Engineer: How does a binder cover a greasy patch of leucines and valines while also suiting the charged side chains around it? That is the problem at this site on a putative two-component system response regulator from Actinomycetes.

The target sequence, possibly one domain of the protein, is: MSGPGAVRVLIADDDPLLRAGLAVVLETADRIEVVGQAGDGLRAVELARRLRPDVVLMDVRMPGCDGVEATRRLAGSASRVLVLTTFRHDAYVWGALRAGAAGFLLKRASPERLIDAVHAVAAGEAVLDPAVTRDLLGRLLAAPEPPPGPSAPPPGSVPGPLAALTVREREVLRLAAEGHPNEEIAALLHLAESTVKTHVKRILGKLGARDRSQAVAAAYRHGLMGPQYRRPSAPDAP

The starting design, an 80-residue minibinder, is: SEEKRKKLEKLLADFEELYEEEKERVKKLFGIDDEEFEELLKNADDFDYESDEEKVGYLYFHMFVKGLIRFLKEKLEELQ

Predicted structure:
């Protein structure tokens, strides 16, 4: 196969040994060319914009600008992002997919699987590691998320109310939905109780909730209390 | 070439060292011996990750590095 038809790949991983190993794997594959390497997310974005690779192989755990943020910055570019990570933490998986990643693999993938994934992503296919797929399905089956359809607010309402919450506000809401009073939330998060009350007030305003019960109901309706709240494999009595 | 072979040999040695270093870390983390470590690797996808997400990540890392080592050995055999 000739070089002009090769898939051009940028490798982004902060471990120089792993980068060298990945480069060897990809360079020995038919119709793959490694056109650059980056040790952090900001450098990865810079090189991707300059080199315009077909695929960016992106580690999510890099210093400075992580791979999720780097993926977001490359949204809309011609480069497709294939994310690699050592763990299937649902925040990283969800974040990367929402940021526009074309695929997601765990680093346990074999070299052959990695080569196949690079080709598939370059061809426009979405790629998910089977273990990631199983985890996502397992979470959906263990704690079905109610659809927003019948309870959807009238036209003109602010869409995506949980997106408006800060990370800290989502933590507070999750604990409130578990039944913890403000005093316990304060202890668990190492905050003053007055600070927790302020977070609750802001949560109510952002969700359009009249009271705490409505905010808790919103947490359940919008998936805050989904699979990451309950063990995926453990039976649970309602 | 001879230079390519030397570079691959060094890379293989580096990955073999990394594998053993991380294996000792995982054995200490889990309180297990070599045989138990190999059993955990065989069953990594069945491991309960809810309370041990970091431990599962270490097992997946070893599976990945083991695959790279195998791949490098095969490429060295192809060169000679």
């Amino acid at each position: 196969m000739s070089g002009p038809g090769a898939v051009r790949v940028l490798i982004a991983d902060d471990d120089p040994l792993l980068r060298a190993g990945l480069a060897v794997v990809l360079e020995t594959a038919d119709r793959i060319e490694v056109v650059g390497q980056a040790g952090d997310g900001l450098r990865a974005v810079e090189l991707a914009r300059r080199l315009r690779p077909d695929v960016v192989l992106m580690d999510v755990r890099m210093p400075g600008c992580d791979g999720v943020e780097a993926t977001r910055r490359l949204a809309g570019s011609a480069s497709r992002v294939l994310v690699l990570t050592t763990f299937r933490h649902d925040a990283y998986v969800w974040g990367a997919l929402r940021a526009g990643a074309a695929g997601f693999l765990l680093k346990r993938a074999s070299p052959e699987r990695l080569i196949d994934a690079v080709h598939a992503v370059a061809a426009g296919e979405a790629v998910l590691d089977p273990a990631v797929t199983r985890d996502l399905l397992g979470r959906l089956l263990a704690a079905p998320e109610p659809p927003p359809g019948p309870s959807a607010p009238p036209p003109g309402s602010v869409p995506g109310p949980l997106a408006a919450l800060t990370v800290r506000e989502r933590e507070v809401l999750r604990l409130a939905a578990e039944g913890h009073p403000n005093e316990e939330i304060a202890a668990l998060l190492h905050l003053a109780e007055s600070t927790v009350k302020t977070h609750v007030k802001r949560i109510l305003g952002k969700l359009g909730a009249r009271d705490r019960s409505q905010a808790v109901a919103a947490a359940y309706r919008h998936g805050l209390m989904g699979p990451q709240y309950r063990r995926p494999s453990a039976p649970d009595a309602p | 070439s001879e230079e390519k072979r030397k570079k691959l040999e060094k890379l293989l040695a580096d990955f073999e060292e990394l594998y053993e270093e991380e294996k000792e870390r995982v054995k200490k983390l889990f309180g297990i011996d070599d045989e138990e470590f190999e059993e955990l690797l065989k069953n990594a996808d069945d491991f309960d990750y809810e309370s041990d997400e970091e431990k599962v990540g270490y097992l997946y890392f070893h599976m990945f590095v083991k695959g790279l080592i195998r791949f490098l050995k095969e490429k060295l055999e192809e060169l000679q």

Analyst: Every structure here is computed, and every verdict on binding comes from assessing those modelled interfaces rather than from measurement. At the start, binder helices 1 and 3 lie across target L17, L18, L22, V24 and V25. Binder D45 and R70 form salt bridges with target R108 and E112, respectively.

Engineer: Each round mutates the best design so far. What happens with D45->H/F64->M?

Analyst: The pair is predicted to be very harmful. In helix 2, H45 only grazes target R108, losing the salt bridge. In helix 3, M64 keeps the phenylalanine's contacts with target L18 and K107 but loses L22, and the binder shifts. Either loss could matter, and the starting design stays.

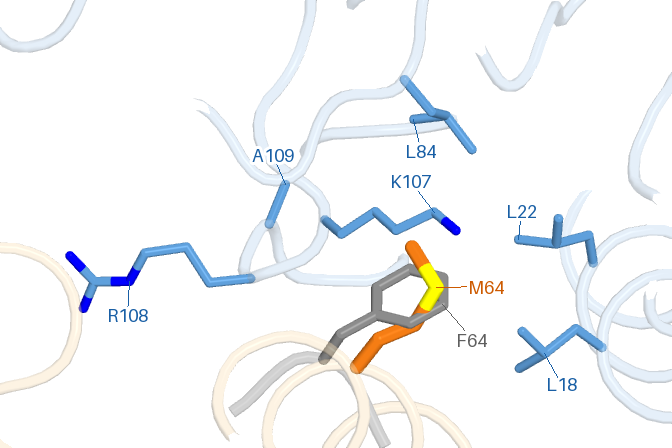
F64->M is shown with the old side chain gray, the new one orange, and target L18, L22, L84, K107, R108 and A109 blue. In every panel, a dashed line is a polar contact in that particular model; a bond that most other predictions lack is treated as absent in the text.

Engineer: What about L8->M/E50->D?

Analyst: These are predicted to be harmless, with no real gain, so neither is kept. Methionine in helix 1 rests on target V24 as leucine does, plausibly because both are flexible and nonpolar. Neither acid at loop position 50 has a steady target partner. Binder F64 also picks up target L84.

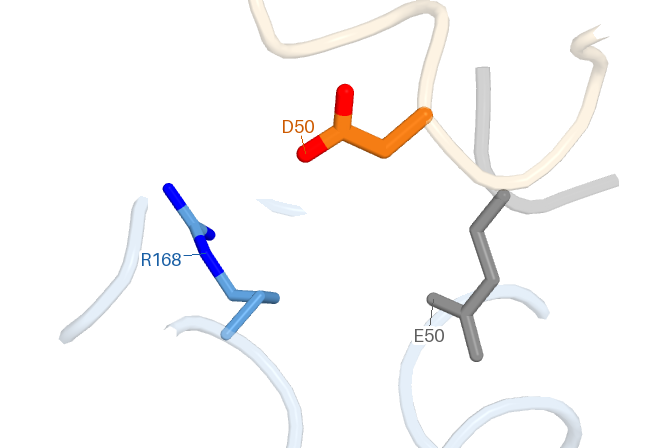
E50->D appears with target R168, the old binder overlaid on the new pose.

Engineer: How does K7->F/D14->K fare?

Analyst: It is predicted to be strongly harmful and is dropped. In helix 1, K7 has no steady contact, and F7 just brushes target V24. K14 lies against target L17 as D14 does, yet the binder moves. Position 14 reverses its charge, but the contacts do not explain so large a setback.

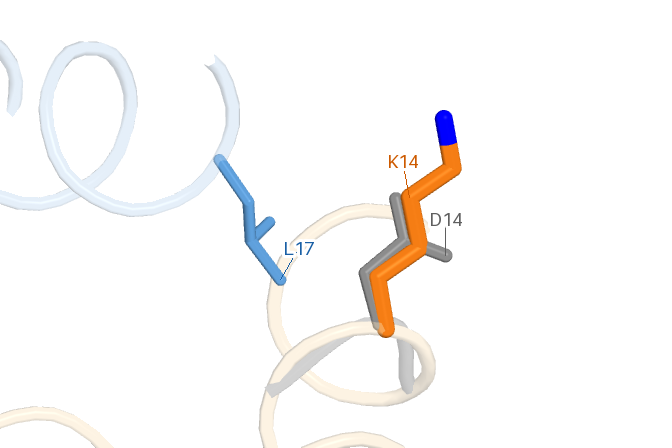
D14->K is drawn with target L17, the old binder superimposed on the new pose.

Engineer: And F61->R/F64->E, both in helix 3?

Analyst: Together they are predicted to be harmless, leaving the design about level. Binder position 61 trades packing on target L18 for a salt bridge to target D15. E64 keeps target L18 and K107, loses L22 and adds R108. Elsewhere, binder E53 pairs with the target's own R61, binder D45 gains a backbone hydrogen bond with target R88, and binder Y60 moves from target L106 to T86. New polar contacts may offset the lost aromatic packing. Neither mutation is carried forward.

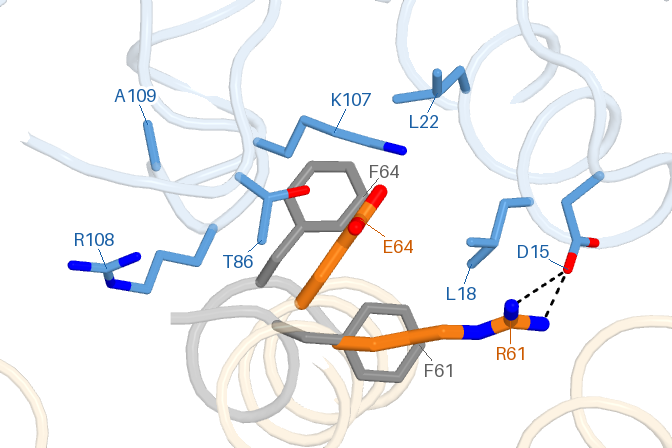
F61->R/F64->E is shown with target D15, L18, L22, T86, K107, R108 and A109.

Engineer: What comes of F15->W/E53->F?

Analyst: This round is predicted to be very harmful, so it is discarded. F15 in helix 1 covers target L17, L18 and G21, whereas tryptophan meets A20 and G21 in a shifted pose. Position 53 in helix 3 touches target F87 either way. The larger ring may fit poorly beside the target leucines, though its effect is not isolated.

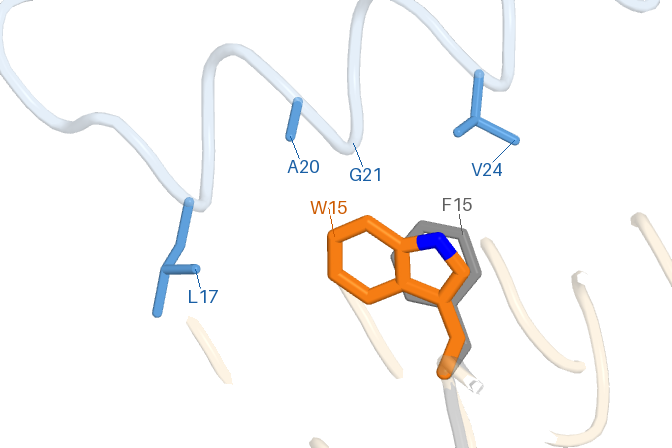
F15->W appears with target L17, A20, G21 and V24, the old binder laid over the new pose.

Engineer: What does F64->I/L68->M do?

Analyst: It is predicted to be severely harmful and is not kept. Beforehand, F64 sits against target L18, L22 and K107, while L68, a helical turn along, skims target L18, G21, V25 and P111. The variant cannot be placed reliably, so there are no new contacts to interpret. Staying hydrophobic is apparently not enough for this pair.

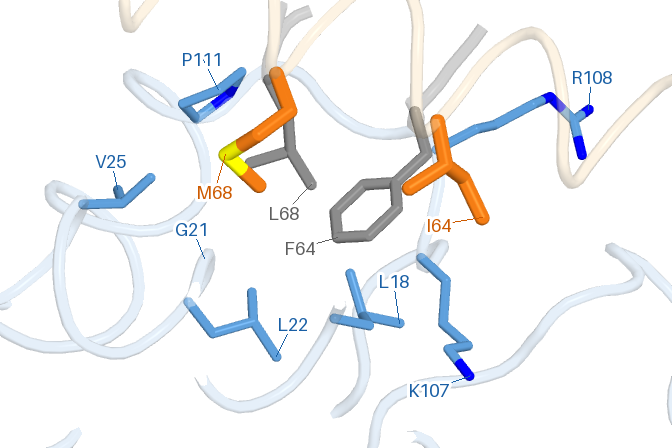
F64->I/L68->M is drawn with target L18, G21, L22, V25, K107, R108 and P111.

Engineer: How about Y60->N/F71->E?

Analyst: That pair is predicted to be very harmful too, and is set aside. These helix 3 rings cover separate patches: Y60 lies on target L106 and R108, and F71 on target V25, T28 and P111. No trustworthy pose emerges afterward. A short amide and an acid probably replace that broad packing poorly, but the blame cannot be divided.

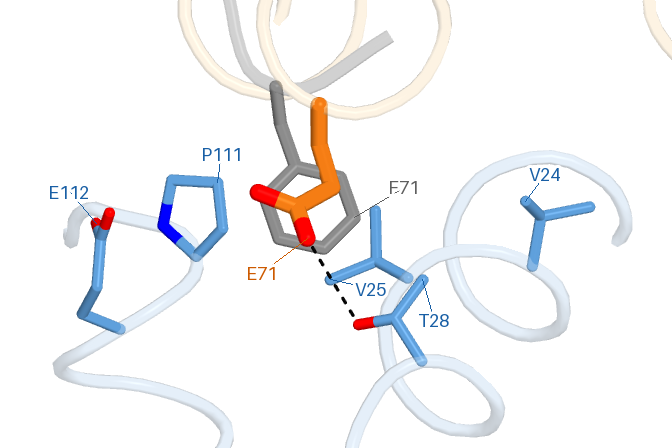
F71->E is shown with target V24, V25, T28, P111 and E112.

Engineer: Where does Y49->I/L72->N lead?

Analyst: It is predicted to be highly harmful, leaving the best design so far unchanged. Loop residue Y49 rests on target F87 and R88, while isoleucine hardly reaches R88. N72 in helix 3 still meets target V24, but puts a polar amide where leucine offers hydrocarbon. Binder L8 also loses target V24, and binder Y60 loses target L106, so poorer packing may extend beyond the mutated sites.

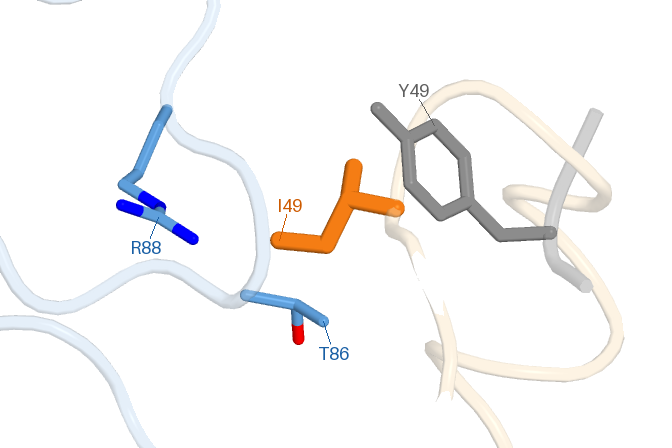
Y49->I appears with target T86 and R88, the old binder overlaid on the new pose.

Engineer: And Y60->L/R70->W?

Analyst: The combination is predicted to be strongly harmful and is rejected. It removes the ring lying on target L106 and R108, along with the helix 3 charge that pairs with target E112. Either could be important, but the variant's placement is too uncertain to show what the replacements do.

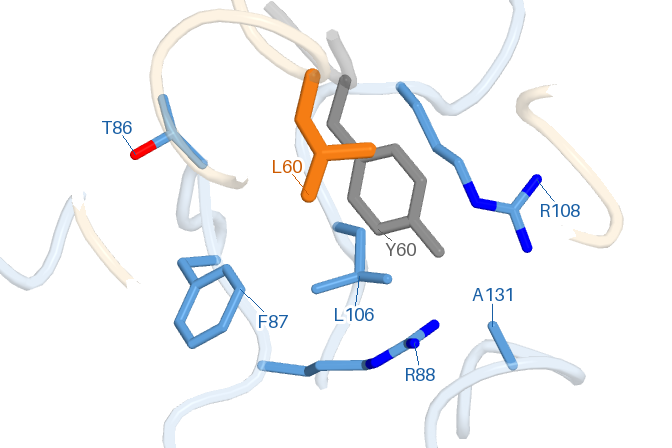
Y60->L is drawn with target T86, F87, R88, L106, R108 and A131, the variant laid onto the earlier design's pose.

Engineer: What is the outcome for Y60->Q/F61->V?

Analyst: These mutations are predicted to be very harmful, and both are dropped. Q60 meets target T86 instead of L106 and R108, while V61 retains target L18. The binder shifts, and although its D45 gains a backbone hydrogen bond with target R88, its L8, D14 and F15 lose target V24, L17 and L18, respectively. Smaller side chains on helix 3 may thus unsettle helix 1.

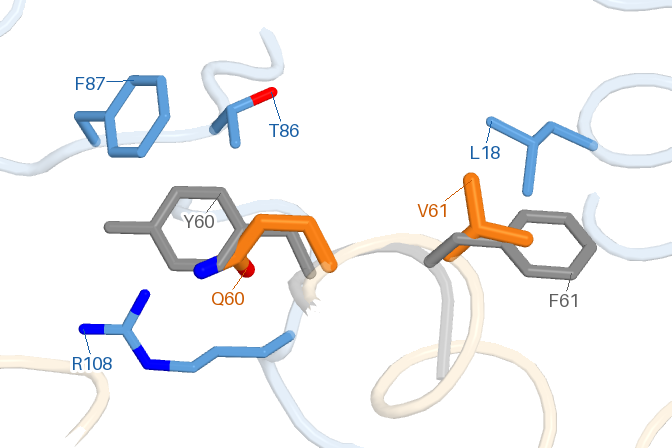
Y60->Q/F61->V appears with target L18, T86, F87 and R108, the old binder superimposed on the new pose.

Engineer: What happens with K7->Y/G57->E?

Analyst: This pair is predicted to be helpful and gives a new best design so far. G57 in helix 3 scarcely reaches target T86, whereas glutamate lies against both T86 and F87, perhaps filling room that glycine leaves empty. Y7 lightly touches target A20 and V24, where lysine has no steady contact. Binder Y60 also gains a hydrogen bond to target R108. Both mutations carry forward.

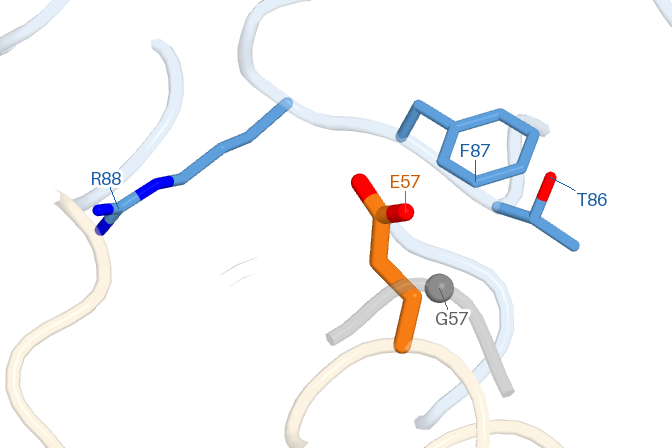
G57->E is shown with target T86, F87 and R88.

Engineer: On that design, how does F64->Y/G67->V fare?

Analyst: It is predicted to be severely harmful and is not adopted. Here F64 contacts target L18, L22, L84, K107 and R108, of which tyrosine keeps only L18 and K107. Nearby in helix 3, V67 presses on target P111, which glycine only skims. The pose changes: binder V56 gains target F87, but binder Y49 loses its packing on target R88, and binder Y60 loses target L106 and the hydrogen bond to R108. The hydroxyl, the valine's bulk or both may displace the helix.

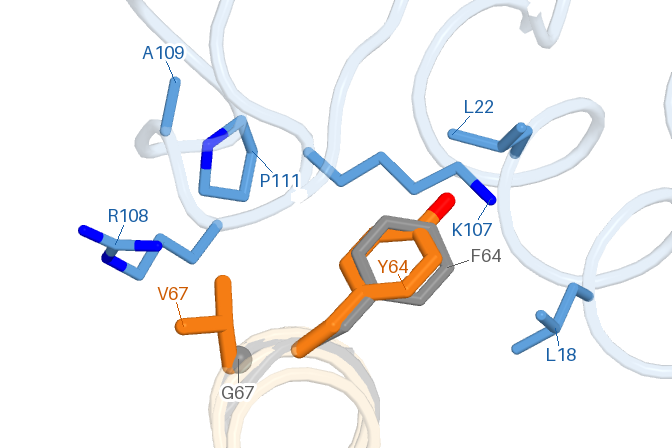
F64->Y/G67->V is drawn with target L18, L22, K107, R108, A109 and P111, the old binder overlaid on the new pose.

Engineer: What about F15->I/E57->D?

Analyst: That is predicted to be harmful, though less so than the previous round, and is not kept. I15 loses target L18 and only brushes target L17 and G21. D57 keeps target T86 and forms a salt bridge with target R61, but gives up F87. The binder shifts, and its Y60 leaves target L106. Lost packing seems to outweigh the new charge pair.

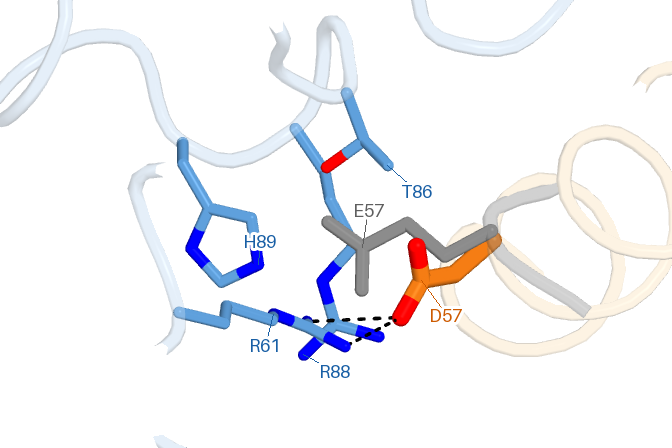
E57->D appears with target R61, T86, R88 and H89, the old binder laid over the new pose.

Engineer: And Y7->A/E50->S?

Analyst: The change is predicted to be harmless but brings no advantage, so Y7 and E50 stay. Their glancing contacts disappear, Y7's with target A20 and V24 and E50's with target H89. Binder Y60 switches its hydrogen bond from target R108 to R88. Since Y7 looks dispensable, G57->E is the likelier source of the earlier gain.

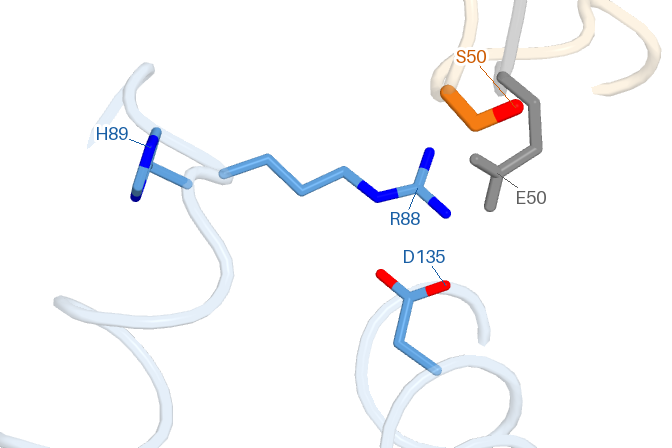
E50->S is shown with target R88, H89 and D135.

Engineer: What does S51->E/K75->Q do?

Analyst: It is predicted to be helpful, and both mutations are kept. Loop residue S51 has no steady partner, but glutamate reaches target T166 and forms a salt bridge with target K206, despite the like charge of target E169 nearby. Position 75 in helix 3 grazes target T28 before and after. The salt bridge is a plausible cause, though the mutations are not tested separately.

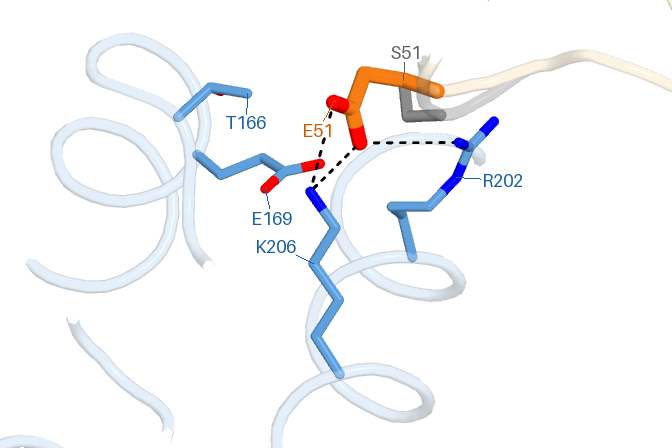
S51->E is drawn with target T166, E169, R202 and K206, the old binder superimposed on the new pose.

Engineer: Which design comes out best overall?

Analyst: The one carrying K7->Y/S51->E/G57->E/K75->Q. It is predicted to bind better than the start, and its interface is modelled with confidence.

Its sequence is: SEEKRKYLEKLLADFEELYEEEKERVKKLFGIDDEEFEELLKNADDFDYEEDEEKVEYLYFHMFVKGLIRFLKEQLEELQ

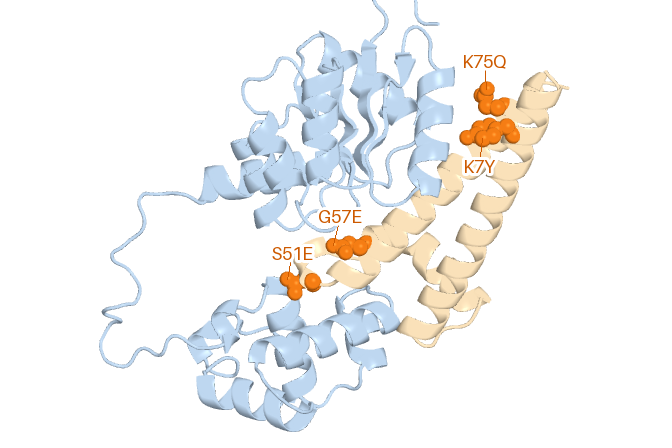
The whole final complex shows the target in pale blue and the binder in pale orange, with side chains that differ from the start as orange spheres.

Engineer: So what does this target want from a binder?

Analyst: The predictions favor nonpolar cover for the greasy patch: binder F15 on target L17, L18 and G21, binder F64 on target L22 and L84, and binder F71 on target V25, T28 and P111, with aliphatic side chains at binder positions 8 and 72 against target V24. They favor tyrosines at binder positions 49 and 60, which combine packing with hydrogen bonds around target R88. At the rim, they favor complementary charges, with binder E51, D52 and E57 facing target K206, R202 and R61, and binder R70 facing target E112.

They disfavor variants that resize F15, strip the rings from Y49, Y60 or F71, or remove or reverse the charges of binder D14, D45 or R70, although paired mutations leave each individual cost uncertain. Binder positions 7 and 50 look more forgiving. At binder position 64, the pairs containing methionine, isoleucine or tyrosine fare badly, while glutamate alongside arginine at 61 breaks even. What the predictions suggest avoiding is giving up close packing without enough well-placed polar contacts to compensate.